Designing an antibody Fv against an archaeal UPF0147 family protein

Target sequence: MDNTHLKEVIEFLGQLKEDPDMSKRFKEKADQIIVMLSEGSILAVEKALLVLEELNASDLSSYHRTQVWDVISMLESSKTT

Starting Fv, numbered sequentially along each chain: VH: EVQLVESGGGLVQPGGSLRLSCAASGFTVSSNFMSWVRQAPGKGLEWVSLIATRFGTAYYADSVKGRFTISRDNSKNTLYLQMNSLRAEDTAVYYCARIDPYTDVVGFDVWGQGTLVTVSS VL: DIQMTQSPSSLSASVGDRVTITCQASQDINKWLNWYQQKPGKAPKLLIYDASNLYTGVPSRFSGSGSGTDFTFTISSLQPEDIATYYCQQLTVRTATFGQGTKVEIK

In silico complex, binder last:
């Protein structure tokens, strides 16, 4: 994982948390993902992807679904490094 | 005002290569999810590939994986599809299309008019 | 892979008729289904997104409903300009899958 890419993912998640239209559940899960990615564990990206796909399937407005798609795709790019 | 224009189609032999271009105007390619969709003569629509926004992560249909490469040139605001090891079943009109992540519309809301690729010996 | 099955593959109806097309997903896709119209020789156009939302500029005679695996597209009063092939589509960041299409003609 490129640390620059990981830092950009964490920053983008932080920006999405600032959106007043995001649900409380999303903000809690985003915090969880930020912690996982900041710790840099070997499975952090895979666990974060599972949380994001769960959120994408259930709770997001259509607008915010594509923002979550951005995070997913950024994380999937990061897996190849 | 928003427009996509494909080019680069033509006649090519099986096993050959071809690069398609999709020039965008009215919006920035790198800020949108961009996709290629094809349609064989008399057949339905088939999704081919997508390139995501920020890091340009690429996704492919199984039928083209390993043979086709989606890419973009942000300085030219252009999407590409490099097609290698072409087969007869790749014969189709190729469309480019976009998804705008900044609206509540999650779908291909802008399409080009297509470019024909014919793979024939 | 998610597969999308449309019914019927073609139909013929009179101007003013109600037309119904169905689309079935091989697994639960929530409401994340789109409908497109394609006229001969032209690119597809988005009509409906997220199962039931009309895209900007689309006439109100077009509608969609459903969630999970079973979806319906309706033209409430068929017009001559509605001659086209209609496609359902599921869409994720990783893949998209179209139904095989339904050709609508005026008899």
């Amino acid at each position: 994982m490129d640390n620059t890419h990981l830092k950009e993912v964490i920053e983008f998640l932080g920006q999405l948390k600032e959106d007043p239209d995001m649900s409380k559940r999303f903000k809690e899960k985003a915090d969880q993902i930020i912690v996982m990615l900041s710790e840099g564990s070997i499975l952090a990206v895979e666990k974060a992807l599972l949380v994001l796909e769960e959120l994408n399937a259930s709770d997001l407005s259509s607008y915010h679904r594509t923002q979550v798609w951005d995070v997913i795709s950024m994380l999937e790019s990061s897996k190849t490094t | 005002e928003v427009q996509l224009v494909e080019s680069g189609g033509g006649l090519v032999q099986p096993g050959g290569s071809l690069r398609l271009s999709c020039a965008a105007s009215g919006f920035t390619v790198s800020s949108n999810f961009m996709s290629w969709v094809r349609q064989a003569p008399g057949k339905g629509l088939e999704w081919v590939s997508l390139i995501a926004t920020r890091f340009g992560t690429a996704y492919y249909a199984d039928s083209v994986k390993g043979r086709f490469t989606i890419s973009r040139d942000n300085s030219k605001n252009t999407l590409y599809l490099q097609m290698n090891s072409l087969r007869a079943e790749d014969t189709a009109v190729y469309y480019c299309a976009r998804i705008d992540p900044y609206t509540d519309v999650v779908g291909f809301d802008v399409w080009g008019q297509g470019t024909l690729v014919t793979v024939s010996s | 892979d998610i597969q999308m099955t449309q019914s019927p593959s073609s139909l013929s109806a009179s101007v003013g008729d109600r037309v119904t097309i169905t689309c079935q997903a091989s697994q639960d896709i929530n409401k994340w289904l789109n409908w497109y119209q394609q006229k001969p020789g032209k690119a597809p156009k988005l009509l409906i997104y997220d199962a039931s939302n009309l895209y900007t500029g689309v006439p109100s005679r077009f509608s969609g409903s459903g969630s999970g695996t079973d979806f319906t597209f309706t033209i409430s009063s068929l017009q001559p300009e509605d001659i086209a092939t209609y496609y359902c589509q599921q869409l994720t960041v990783r893949t998209a899958t179209f139904g095989q299409g339904t050709k609508v003609e005026i008899k």

All structures and binding changes here were computed by a predictive model, not measured.

1. Heavy-chain T53R with light-chain Y55H was predicted to improve binding, and the pair became the running best. In CDR-H2, a hydrogen bond from Thr53 to the target's Asp70 gave way to a salt bridge from Arg53, and neighbouring Arg54 also paired with Asp70. Light-chain residue 55 made no steady contact before or after, so charge pairing was the likelier cause.

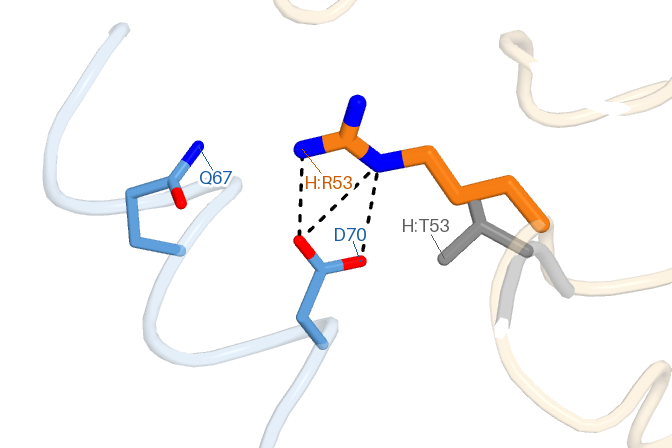
Heavy-chain T53R near target Gln67 and Asp70, with the old side chain gray, the new one orange and target residues blue. Throughout, dashed lines are the polar contacts of just the one model drawn; some don't hold up in repeat predictions, and the text doesn't count them.

2. Heavy-chain Y59Q/D104L had a strongly negative predicted effect and was discarded. Tyr59 had rested against the target's Ser73 and hydrogen-bonded to Glu76, while the backbone of Asp104 in CDR-H3 had bonded to target Ser62. The variant could not be placed reliably, leaving both its contacts and each change's share unknown.

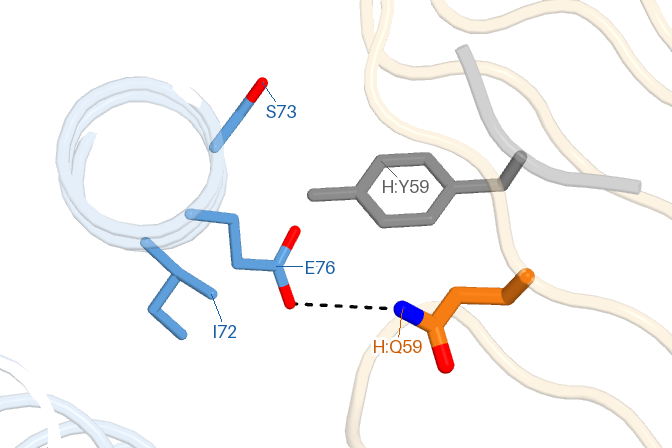
Heavy-chain Y59Q with target Ile72, Ser73 and Glu76.

3. Heavy-chain R54K with light-chain V93P left predicted binding about the same, so the running best stood. Lys54 still lay against target Phe12, Asp70 and Met74 but lacked the salt bridge, and Pro93 kept valine's contacts with target Trp69 and Ile72. This suggested that packing mattered more than ion pairing at position 54.

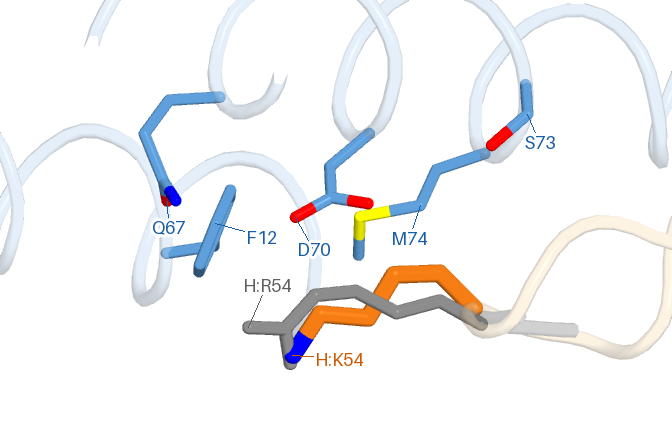
Heavy-chain R54K among target Phe12, Asp70 and Met74.

4. Heavy-chain F33W/F55A was predicted to impair binding and was dropped. Phe55 had covered the target's His5, Glu8, Met74 and Ser77, whereas alanine reached only Met74. In CDR-H1, Trp33 kept contact with target Trp69 and added Ser73, apparently too little to offset the missing ring.

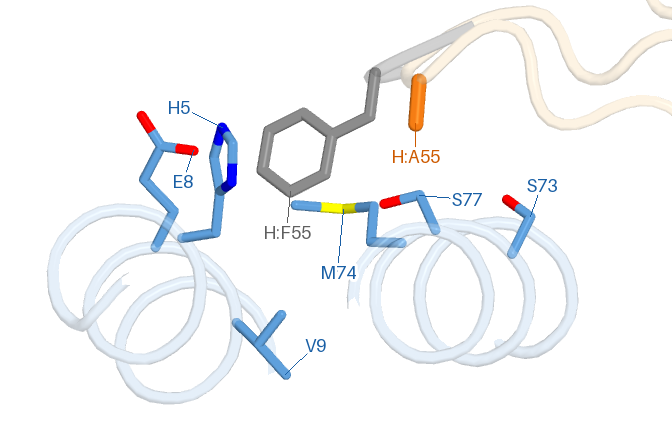
Heavy-chain F55A with target His5, Glu8, Met74 and Ser77.

5. With heavy-chain F33L/R53K, predicted binding fell sharply, and neither change was kept. Phe33 had touched target Trp69, and Arg53 had paired with Asp70. Lysine preserves the charge but not arginine's reach or hydrogen-bonding geometry. That may have mattered, though no dependable complex emerged to show it.

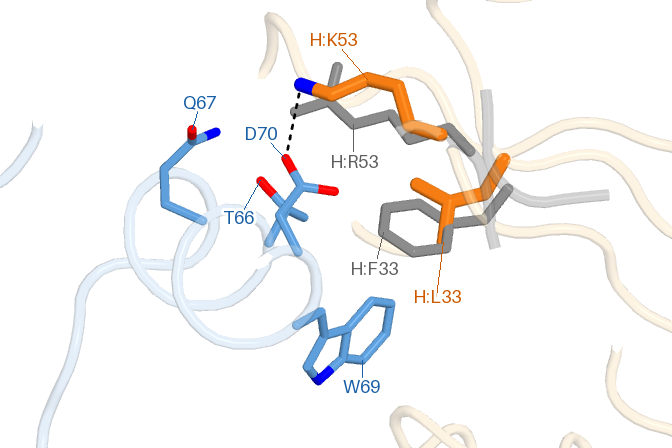
Heavy-chain F33L/R53K near target Trp69 and Asp70.

6. For heavy-chain F33W/R53V/A58T, the predicted effect was negative, and the running best stayed. Trp33 retained the contact with target Trp69, and residue 58 had no steady partner in either form. Short, uncharged Val53 only grazed target Asp70, making the lost salt bridge a plausible cause.

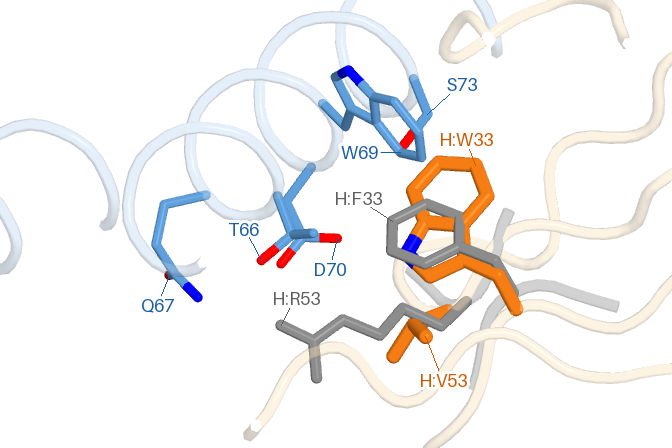
Heavy-chain F33W/R53V near target Trp69 and Asp70.

7. Heavy-chain F55Y with light-chain L91E was predicted to impair binding and was set aside. Tyr55 traded packing against target Glu8 for a hydrogen bond, while Glu91 replaced leucine beside target Trp69. Either polar group may have cost more to strip of water than it returned.

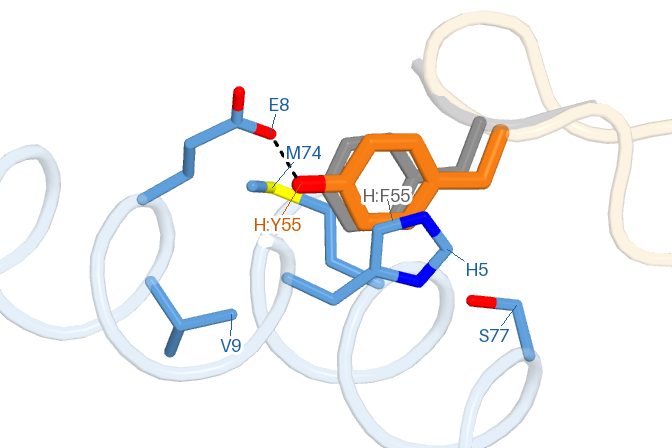
Heavy-chain F55Y with target His5, Glu8, Met74 and Ser77.

8. Heavy-chain Y59W with light-chain D50V was predicted to impair binding severely and was rejected. Tryptophan lacks the hydroxyl that tyrosine could offer target Glu76. Valine in CDR-L2 could reproduce neither aspartate's hydrogen bond to target Ser62 nor its salt bridge to Arg65. Without a trustworthy modelled arrangement, these explanations remained guesses.

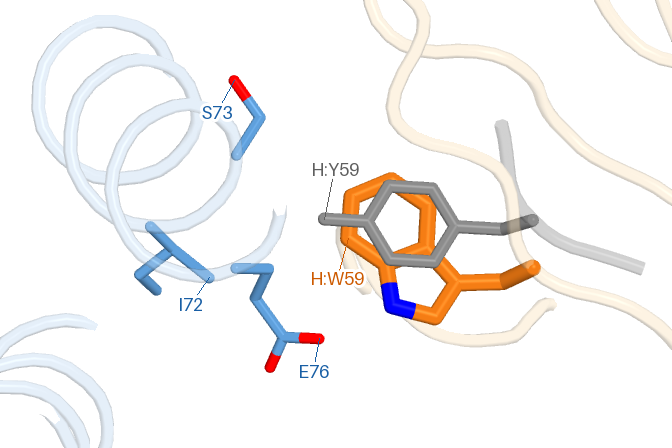
Heavy-chain Y59W with target Ile72, Ser73 and Glu76.

9. Heavy-chain F33R/R54F with light-chain T92N had a positive predicted effect, and all three joined the running best. Arg33 stayed against target Trp69 and added a hydrogen bond to Ser73, as heavy-chain Tyr59 now did too. Phe54 gave up a salt bridge but kept its packing on target Phe12, Asp70 and Met74, a largely greasy patch that plausibly suited a ring. Light-chain residue 92 only brushed target Trp69 in either form. No single change could be credited.

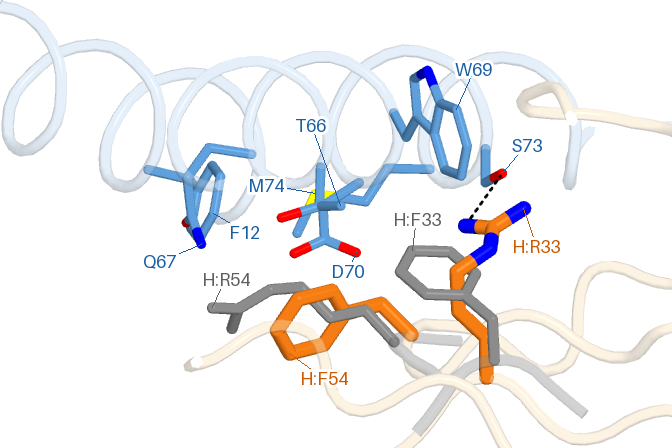
Heavy-chain F33R/R54F with target Phe12, Trp69, Asp70, Ser73 and Met74.

10. Heavy-chain D100K/V106I, both in CDR-H3, was predicted to improve binding and was carried forward. Ile106, one carbon larger than valine, added target Arg65 to its contacts with Ser62, Thr66 and Trp69. Heavy-chain Tyr102 gained packing on target Tyr63 and Thr66, and took over the backbone hydrogen bond to Thr66 from Pro101. Residue 100 had no steady contact either way, although its charge reversal may have influenced the loop.

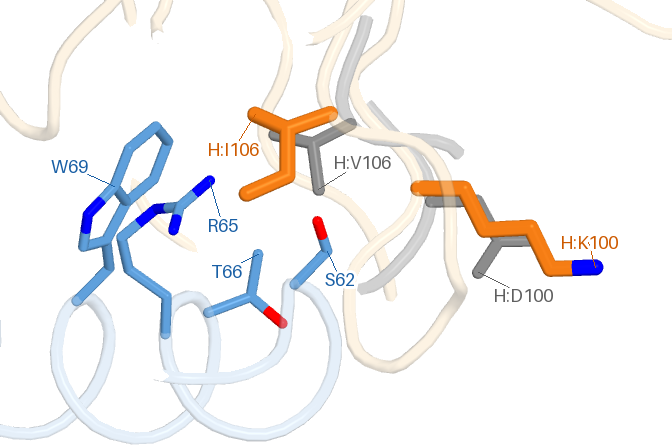
Heavy-chain D100K/V106I with target Ser62, Arg65, Thr66 and Trp69.

11. Heavy-chain P101Y/V105I made no clear difference to predicted binding and was not adopted. Where proline had scarcely reached target Thr66, Tyr101 packed and hydrogen-bonded with both Thr66 and Asp70. However, heavy-chain Tyr102 lost its hydrogen bonds to those residues, so one tyrosine seemed to replace the other. Residue 105 remained marginal to target Ser62.

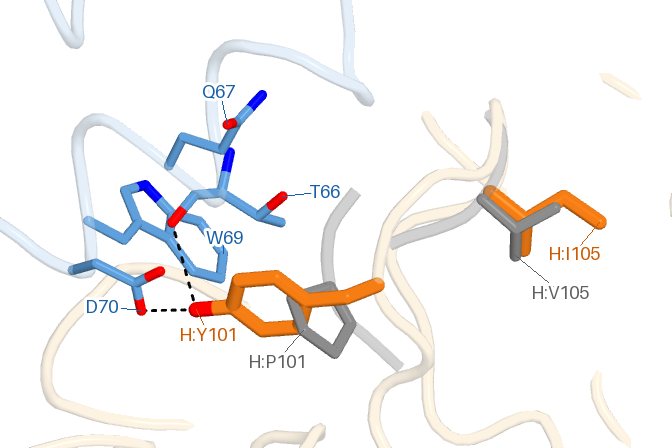
Heavy-chain P101Y/V105I near target Thr66 and Asp70.

12. For heavy-chain F55H with light-chain L91S, the predicted effect was strongly negative, and both were discarded. His55 hydrogen-bonded to target Glu8 instead of packing against it. Leu91 had hardly touched target Trp69, and Ser91 now made a backbone hydrogen bond to Arg65. Heavy-chain Arg33 gained a salt bridge to target Asp70 but lost its bond to Ser73, and Asp104 lost its bond to target Ser62. These exchanges did not readily explain so large a drop.

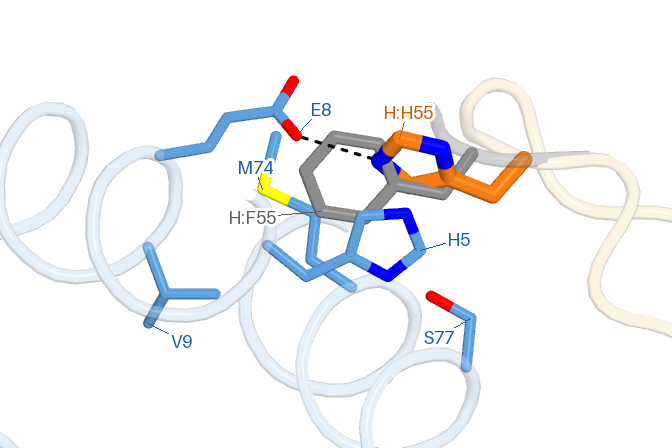
Heavy-chain F55H with target His5, Glu8, Met74 and Ser77.

13. Heavy-chain F55P with light-chain W32M was predicted to impair binding, leaving the running best unchanged. Pro55 kept target His5, Met74 and Ser77 but lost Glu8, while neighbouring Phe54 gained Glu8 and lost Asp70. In CDR-L1, Met32 still touched target Arg65, but without an aromatic face for the positive charge. Losing either ring could have been responsible.

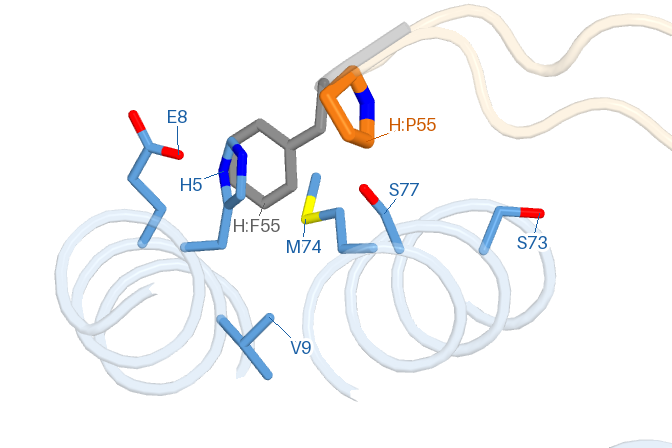
Heavy-chain F55P with target His5, Glu8, Met74 and Ser77.

14. Heavy-chain D104Y with light-chain R94K gave a negative predicted effect and was dropped. In CDR-L3, Arg94 had bridged target Glu53 and Glu76, whereas lysine paired only with Glu76. Tyr104 gained packing on target Tyr63 but lost the backbone bond to Ser62, and heavy-chain Tyr102 lost contacts with target Thr66 and Asp70. Both sites probably contributed.

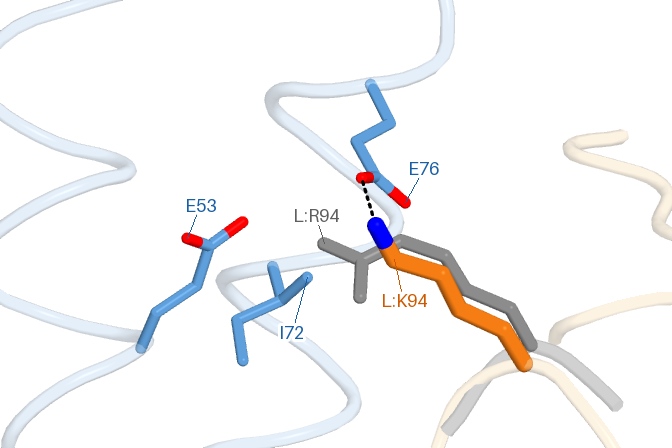
Light-chain R94K with target Glu53, Ile72 and Glu76.

15. Heavy-chain F54V with light-chain L91F was predicted to impair binding and was not kept. Val54 touched target Asp70, Ser73 and Met74 but no longer reached Phe12, and heavy-chain Arg33 lost its bond to Ser73. Phe91 packed against target Trp69 where leucine had barely done so, apparently without compensating.

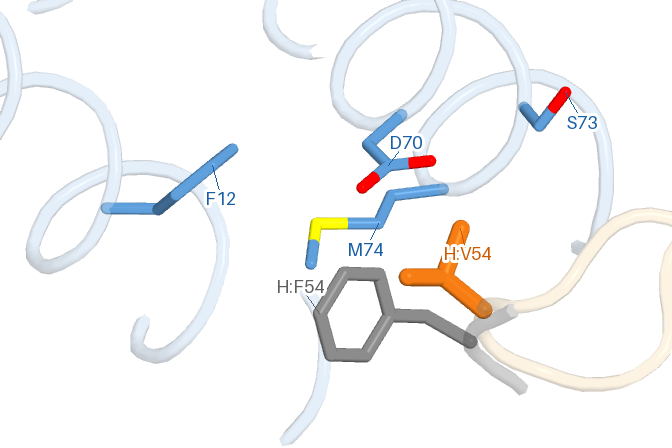
Heavy-chain F54V with target Phe12, Asp70, Ser73 and Met74.

The best design overall came from step 10 and was predicted to bind far better than the start, with a confidently modelled interface. It carried heavy-chain F33R/T53R/R54F/D100K/V106I and light-chain Y55H/T92N.

Final sequence: VH: EVQLVESGGGLVQPGGSLRLSCAASGFTVSSNRMSWVRQAPGKGLEWVSLIARFFGTAYYADSVKGRFTISRDNSKNTLYLQMNSLRAEDTAVYYCARIKPYTDVIGFDVWGQGTLVTVSS VL: DIQMTQSPSSLSASVGDRVTITCQASQDINKWLNWYQQKPGKAPKLLIYDASNLHTGVPSRFSGSGSGTDFTFTISSLQPEDIATYYCQQLNVRTATFGQGTKVEIK

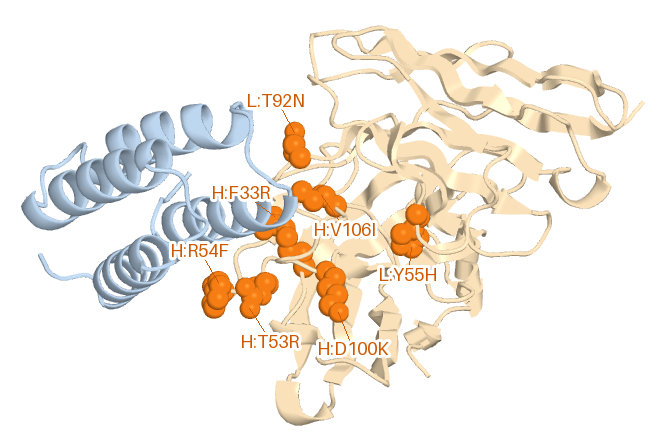
The final complex, with the target pale blue, the binder pale orange and side chains differing from the start as orange spheres.

Because changes came in groups, the preferences at single positions remained inferences. On the heavy chain, the predictions favored arginine at 53 for target Asp70, a side chain at 54 long enough to reach target Phe12, and phenylalanine at 55 over target His5, Glu8, Met74 and Ser77. They also favored heavy-chain Arg33 and Tyr59 as hydrogen-bond partners for target Ser73, with Tyr59 also holding Glu76, and Tyr102 and Ile106 along the target helix from Ser62 to Asp70. On the light chain, they favored keeping Trp32 against target Arg65, Asp50 near Ser62, a small nonpolar residue at 93 against Trp69 and Ile72, and Arg94 between Glu53 and Glu76.

The predictions disfavored variants that shrank heavy-chain residue 55 or made it more polar, replaced heavy-chain Tyr59 or Asp104, or swapped heavy-chain Arg53 or light-chain Arg94 for lysine. New contacts brought no predicted gain when they merely displaced existing ones.